Designing a nanobody against a bacterial mRNA interferase

Target, a bacterial mRNA interferase: MVISQGEVWWADIPPPAGSEAGFRRPVVVVQGDALNRSRIATVVCVPLTGNLKWADAPGNVLLGARSTKLSKDSVANVSQIVALDKSFLTERVAKLSPSKVELVLSGIDVVLGR

Starting nanobody, numbered sequentially along its chain: QVQLVESGGGLVQAGGSLRLSCAASGFTFSLSMMAWFRRAPGKEREFVAAIRVRDGRTFYTDSVKGRFTISRDHAKNTVSLQMNSLRPEDTAVYYCATSGTTDYTNYWGQGTRVTVSA

Predicted structure:
Amino acid sequence: MVISQGEVWWADIPPPAGSEAGFRRPVVVVQGDALNRSRIATVVCVPLTGNLKWADAPGNVLLGARSTKLSKDSVANVSQIVALDKSFLTERVAKLSPSKVELVLSGIDVVLGR
Amino acid sequence: QVQLVESGGGLVQAGGSLRLSCAASGFTFSLSMMAWFRRAPGKEREFVAAIRVRDGRTFYTDSVKGRFTISRDHAKNTVSLQMNSLRPEDTAVYYCATSGTTDYTNYWGQGTRVTVSA
């Protein structure tokens, strides 16, 4: 299975113990391609939500349906960044433009306080 | 519109069994992951069990493994939780949960109360 940074995938995210994103939803792969091509079993992702009120949260990125090839606009919810087993990624939907990938990566820096 | 309706709660003695049911509508059930959570009085809501409806893969919190079994029924769009060997610490309101298949928002039922007496 070939996974690249910036790709949008449907994923089965294990149900959370708390307020984390979970269940079946789209994610953006944010892991760098050197690791994506390696034998590492996991991939670091940012989950998407269709609840657009989250677009105003620090670091979050509004992604239009055209960019994601999903049926509706969504928000990359960067504070819920998660490592997933690669087998949980079930269907590739799209690949974001480099500029959208950079916006998501910059949003992660906000969450990390950088 | 996503709707989740729990049923089957009640009062049972320790060591007994109950079966909870969750009727689901308003989303594509076959593509969903369905879960049960519980909230005891004064405590945070905690994960109990989940099932990936497409292939039946299940997940359980450690304290219920071997005692609880989650299952799904494609024909009725329902998820069930068979709870055996119940203990007083299983006393809680049990909630069915999922995410919408198009909006990816988490949805919760109103809950069904389970009371396990000594």
């Amino acid at each position: 299975m070939v996974i690249s940074q910036g790709e949008v995938w449907w994923a089965d995210i294990p149900p959370p113990a708390g307020s984390e994103a979970g269940f079946r939803r789209p994610v953006v792969v944010v892991q760098g391609d050197a690791l994506n091509r390696s034998r590492i079993a996991t991939v670091v992702c940012v989950p998407l939500t269709g609840n657009l009120k989250w677009a105003d949260a620090p670091g979050n990125v509004l992604l239009g349906a055209r960019s994601t090839k999903l049926s509706k606009d969504s928000v990359a919810n960067v504070s819920q960044i998660v490592a997933l087993d690669k087998s949980f990624l079930t269907e590739r939907v799209a690949k974001l433009s480099p500029s959208k990938v950079e916006l998501v990566l910059s949003g992660i820096d906000v969450v990390l306080g950088r | 519109q996503v709707q989740l309706v729990e049923s089957g709660g009640g009062l049972v003695q320790a060591g007994g069994s109950l079966r909870l049911s969750c009727a689901a509508s308003g989303f594509t059930f076959s593509l969903s992951m369905m879960a049960w959570f519980r909230r005891a009085p004064g405590k945070e809501r905690e994960f109990v069990a989940a099932i990936r409806v497409r292939d039946g893969r299940t997940f359980y919190t450690d304290s219920v493994k071997g005692r609880f079994t989650i299952s799904r029924d494609h024909a009725k769009n329902t998820v069930s939780l068979q709870m055996n060997s119940l203990r007083p610490e299983d006393t809680a309101v049990y909630y069915c949960a999922t995410s919408g298949t198009t909006d990816y928002t988490n949805y919760w039922g109103q809950g069904t109360r389970v009371t396990v007496s000594a």

All structures and outcomes here are computed predictions, and none has been confirmed by experiment.

1. Q: Binder Ala50 rests on target Pro15, while binder Ser99 meets target Phe23 and hydrogen-bonds to Arg24's backbone. Would the A50L, S99R variant improve on the starting design, our incumbent?
A: No, a setback is predicted. No reliable binding pose emerges, perhaps because these small residues leave little room for larger ones.

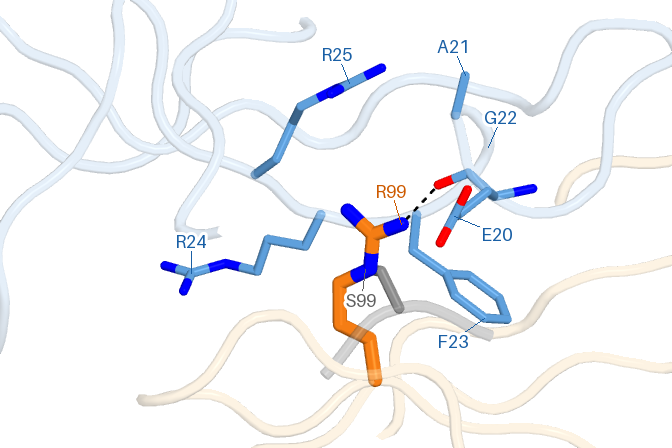
S99R near target Phe23, Arg24 and Arg25, with the old side chain gray, the new one orange and target residues blue. The close-ups each come from a single predicted structure, whose polar contacts are dashed; the discussion ignores those that don't recur across predictions.

2. Q: In CDR3, binder Tyr104 lies against target Trp10, Pro26 and Thr49, and binder Thr105 grazes target Asn51. Could Y104L with T105N weaken the interaction?
A: Yes, weakening is expected. The variant cannot be placed confidently; leucine may be a poor substitute for the broad aromatic ring.

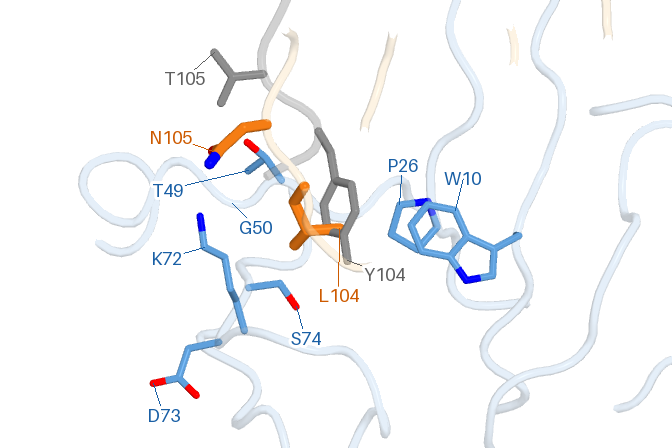
Y104L and T105N beside target Trp10, Pro26 and Thr49.

3. Q: Binder Ser99 touches target Phe23 and Arg24, and binder Thr101 brushes target Trp10. Would S99I with T101L be a step backward?
A: Yes, predicted binding worsens. The pose is uncertain, but isoleucine lacks serine's hydrogen-bonding hydroxyl, which may contribute.

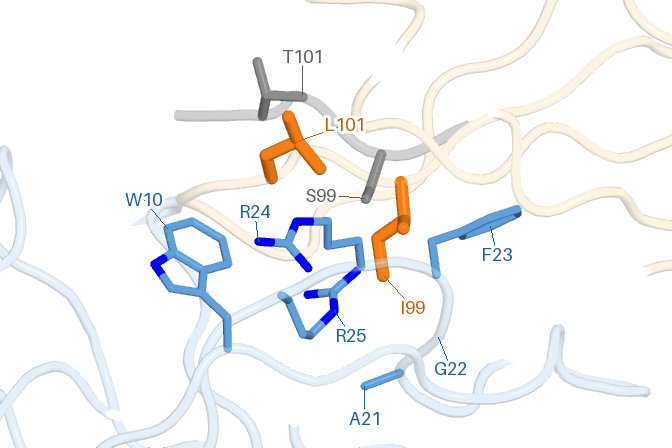
S99I and T101L overlaid on the incumbent's pose, near target Trp10, Phe23 and Arg24.

4. Q: What do S99L and T101Y, replacements at those same contacts, do to the strength of the complex?
A: They are predicted to weaken it. No dependable pose results. Position 99 may need something small and polar, although every replacement there comes with another change.

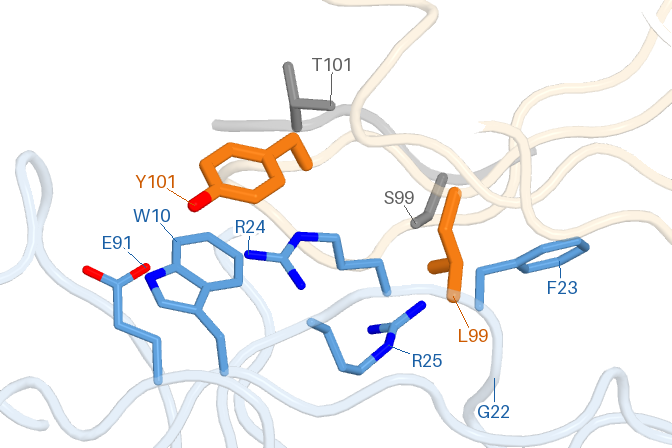
S99L and T101Y overlaid on the incumbent's pose, near target Trp10, Phe23 and Glu91.

5. Q: Binder Asp103 shares a backbone-to-backbone hydrogen bond with target Gly50. Is D103L affinity-enhancing, affinity-reducing or neutral?
A: Affinity-reducing, as modelled. Its contacts are unresolved. Leucine could form the same backbone bond, so aspartate may matter for its charge or for the loop's shape.

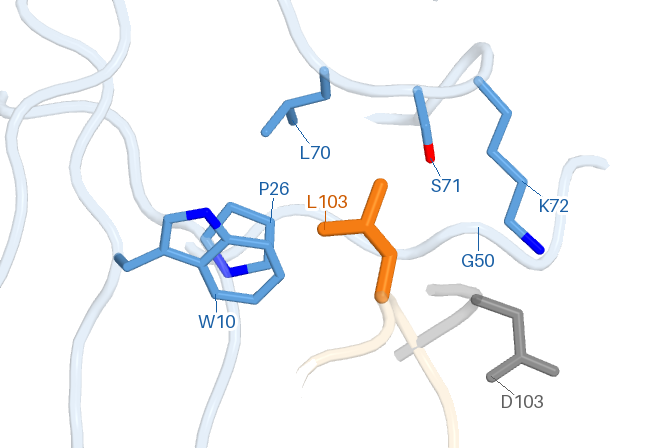
D103L near target Gly50, Ser71 and Lys72.

6. Q: Binder Met33, in CDR1, contacts target Asp12, Pro15 and Phe23, while binder Tyr104 covers target Trp10, Pro26 and Thr49. Would M33W with Y104Q improve on the incumbent?
A: No, this is a computed setback. The pose is unreliable; crowding by tryptophan or loss of the tyrosine ring could be responsible.

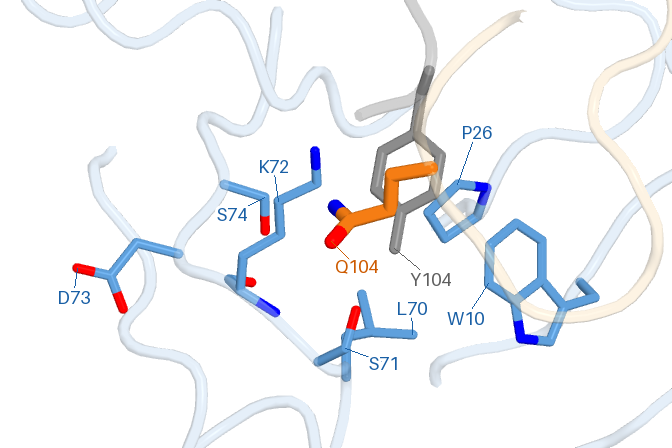
Y104Q near target Trp10, Pro26 and Leu70.

7. Q: Binder Thr98 scarcely reaches target Phe23. Could T98K, together with Y104L at the target's Trp10 patch, weaken the interaction?
A: Yes, the prediction is weaker. There is no trustworthy pose to inspect, but Y104L has now fared poorly with two different partners, which casts suspicion on it.

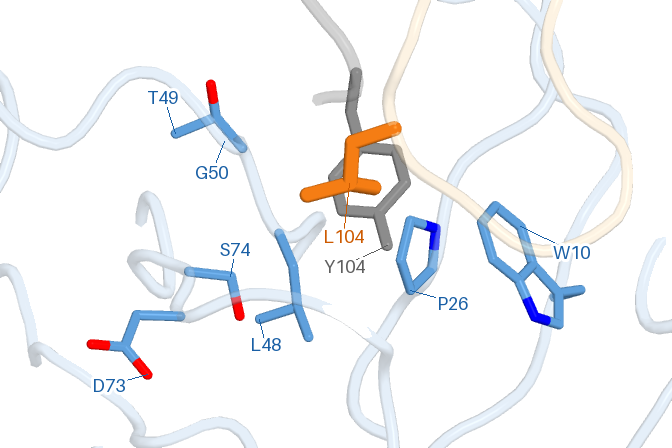
Y104L near target Trp10, Pro26 and Thr49.

8. Q: Binder Arg57, in CDR2, skims target Phe88, and binder Thr102, in CDR3, just reaches target Lys72. Would R57W with T102R be a step backward?
A: No, it is a predicted step forward and becomes the incumbent. Binder Trp57 settles against target Phe88. Binder Arg102 lies on target Trp10 and forms a salt bridge with Glu91, despite the target's like-charged Arg24 nearby. Aromatic packing and charge pairing may both help, but their shares cannot be separated.

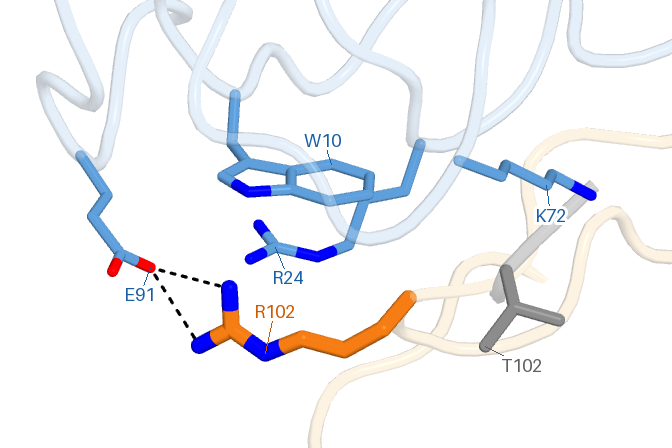
T102R among target Trp10, Arg24, Lys72 and Glu91.

9. Q: Binder Arg54 and Arg102 form salt bridges with target Asp12 and Glu91, respectively. What do R54S and R102E do to the complex?
A: They greatly weaken it in the prediction. No clear pose remains, plausibly because both charge pairs are removed and glutamate would repel target Glu91.

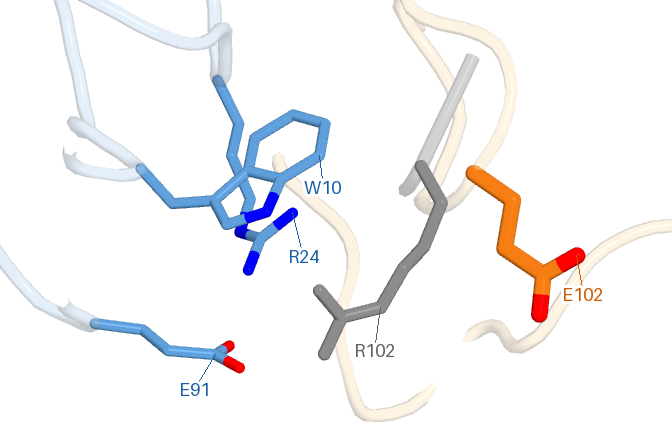
R102E near target Trp10, Arg24 and Glu91.

10. Q: Binder Tyr104 now spans a target patch including Trp10, Pro26 and Thr49, and hydrogen-bonds to target Ser74 and Lys72's backbone. How would you classify Y104V?
A: Strongly affinity-reducing, by prediction. Placement becomes uncertain. Valine has no hydroxyl and is probably too short to cover this surface.

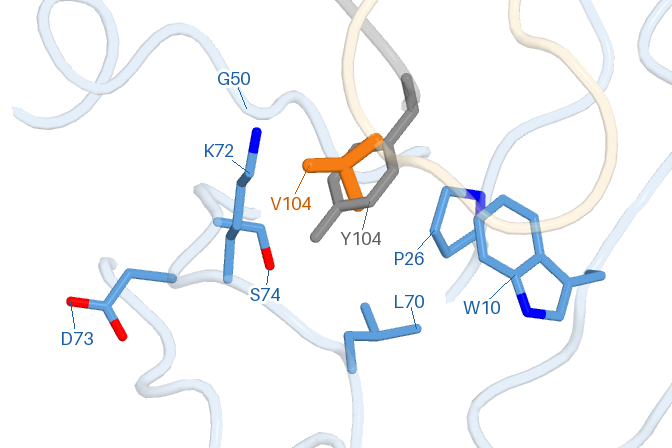
Y104V near target Trp10, Pro26, Lys72 and Ser74.

11. Q: Binder Arg54, in CDR2, pairs with target Asp12. Would the R54K variant improve on the incumbent?
A: No, a setback is expected. The pose is doubtful even with the charge preserved, suggesting that arginine's reach or hydrogen-bond geometry matters.

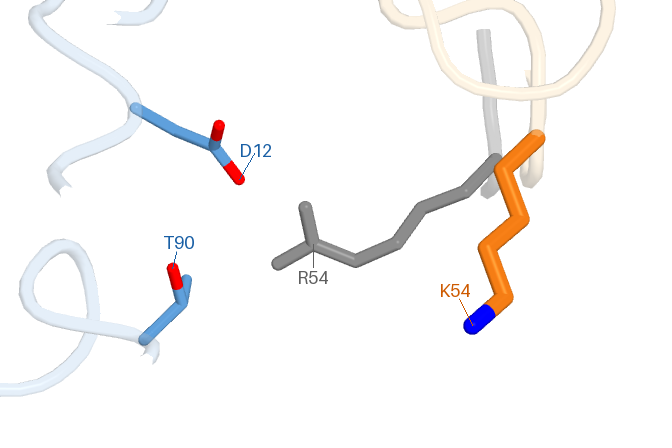
R54K near target Asp12 and Thr90.

12. Q: Binder Met33 now contacts target Asp12, Ile13 and Phe23, while binder Thr105 brushes target Gly50, Asn51 and Lys72. Could M33I with T105K weaken the interaction?
A: Unlikely; predicted binding is much stronger, and this becomes the incumbent. Binder Ile33 retains target Asp12 and Phe23, binder Lys105 leans on target Gly50 and Asn51, and binder Tyr104 gains hydrogen bonds to target Gly50 and Ser71. CDR3 may sit better despite losing some other contacts, though neither replacement can be credited alone.

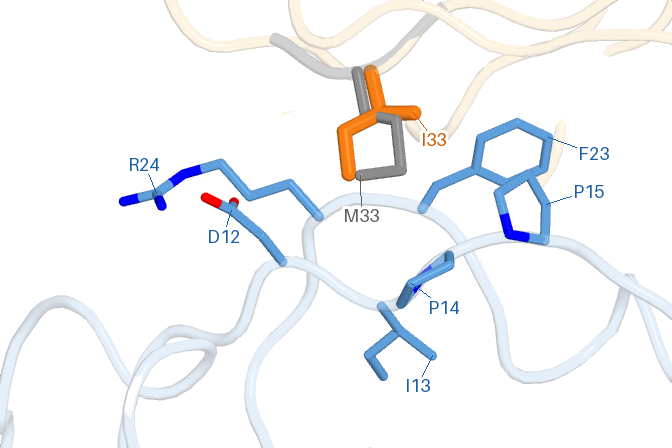
M33I near target Asp12, Ile13 and Phe23.

13. Q: Binder Tyr104 hydrogen-bonds to target Arg25, Gly50 and Ser71, and binder Lys105 rests on target Gly50 and Asn51. Would Y104F with K105E be a step backward?
A: Yes, modelled binding worsens sharply. Binder Phe104 still packs broadly but makes none of those bonds, and binder Glu105 holds no stable contact. The missing hydroxyl, the reversed charge or both could be the cause.

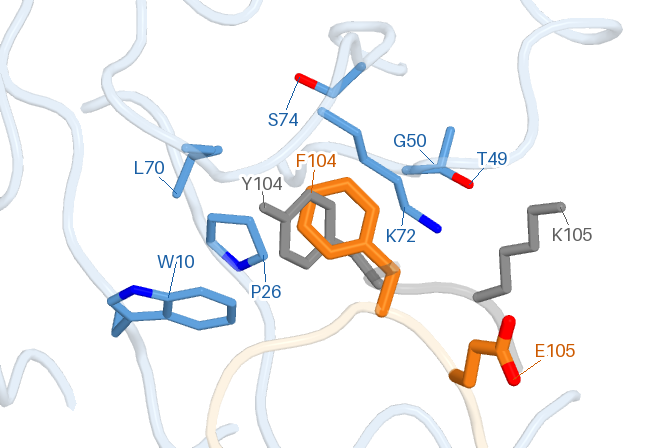
Y104F and K105E near target Trp10, Pro26, Gly50 and Leu70.

14. Q: Binder Asn106 touches target Phe23 and hydrogen-bonds to target Arg25 and Glu20's backbone. What does N106D do to the complex?
A: It is predicted to weaken it greatly. No convincing pose is found. Aspartate's side chain cannot donate a hydrogen bond as asparagine's can, which may outweigh any attraction to target Arg25.

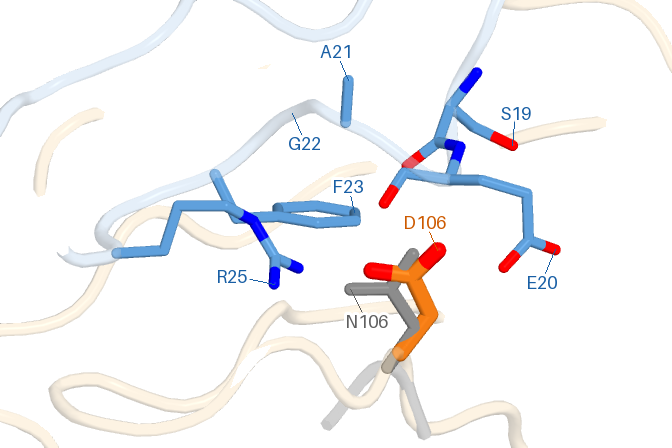
N106D overlaid on the incumbent's pose, near target Glu20, Phe23 and Arg25.

15. Q: Binder Thr98 makes only glancing contact with target Phe23. Is T98M affinity-enhancing, affinity-reducing or neutral?
A: Strongly affinity-reducing, as computed. The pose is unresolved, and so slight a contact does not explain the loss. Threonine may support the base of CDR3.

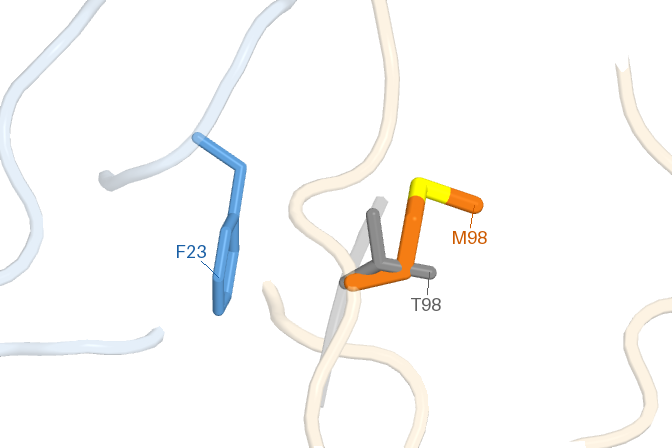
T98M overlaid on the incumbent's pose, near target Phe23.

16. Q: Binder Gly100 has no consistent contact with the target. Would swapping the incumbent for the G100D variant help?
A: Yes, an improvement is predicted, and it becomes the incumbent. Binder Asp100 makes no lasting contact either, but binder Thr101 now presses on target Trp10 and Arg24, and binder Ser99 shifts its hydrogen bond from target Arg24 to Arg25. Replacing flexible glycine may favor a better-fitting loop shape.

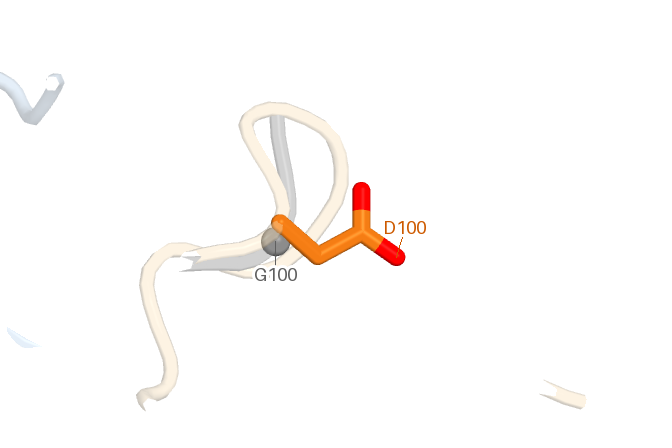
G100D, with no target residue close enough to be drawn.

17. Q: Binder Ile33 meets target Asp12 and Phe23, and binder Lys105 meets target Gly50. Could restoring the original residues with I33M and K105T weaken the interaction?
A: Yes, weaker binding is expected. Yet binder Met33 adds target Ile13, and binder Thr105 adds target Asn51, so the contacts do not explain the result.

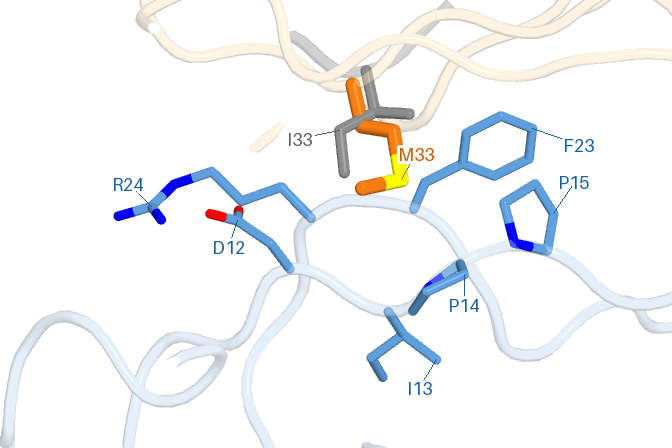
I33M near target Asp12, Ile13 and Phe23.

18. Q: Binder Lys105 sits against target Gly50. Would K105D be a step backward?
A: Yes, predicted binding worsens greatly. Binder Asp105 only grazes target Thr49 and Asn51, and binder Tyr104 loses its hydrogen bonds to the backbones of target Gly50 and Ser71. Together with the variant carrying K105E, this suggests that an acidic residue here unsettles the loop.

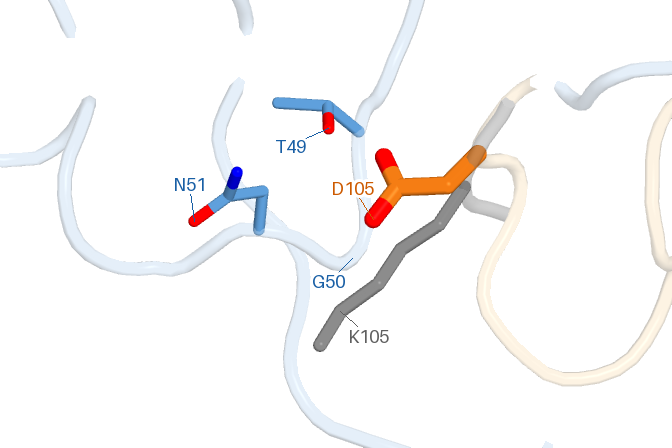
K105D near target Thr49, Gly50 and Asn51.

The best design is variant 16, which carries M33I, R57W, G100D, T102R and T105K. It has a confidently modelled interface and is predicted to bind far better than the start.

Its sequence: QVQLVESGGGLVQAGGSLRLSCAASGFTFSLSIMAWFRRAPGKEREFVAAIRVRDGWTFYTDSVKGRFTISRDHAKNTVSLQMNSLRPEDTAVYYCATSDTRDYKNYWGQGTRVTVSA

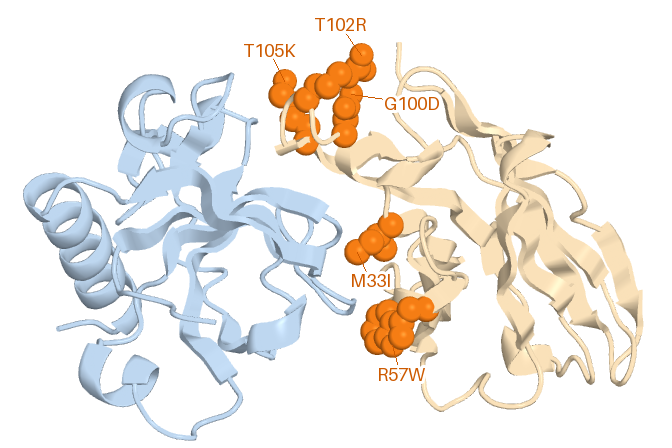
The final complex, with the target pale blue, the binder pale orange and side chains that differ from the start as orange spheres.

The predictions favor an interface built around binder Tyr104, whose ring covers the target's Trp10, Pro26 and Thr49 patch while its hydroxyl and backbone supply hydrogen bonds. Target Phe23 is surrounded by binder Ile33, Ala35, Ala97, Ser99 and Asn106, where a small polar side chain seems to suit 99 and a neutral amide suits 106. Binder Phe47 and Ala50 cover target Pro15, and binder Arg52 pairs with target Asp12.

In the binder, the predictions also favor aromatic Trp57 with basic Arg102, and branched Ile33 with basic Lys105, each gained as a pair. Arg54, Thr98, Asp100 and Asp103 are worth keeping even where their side chains make little direct contact. The replacements to avoid are nonaromatic residues at 104, acidic ones at 105 or 106, and probably an acid at 102 or bulk at 99.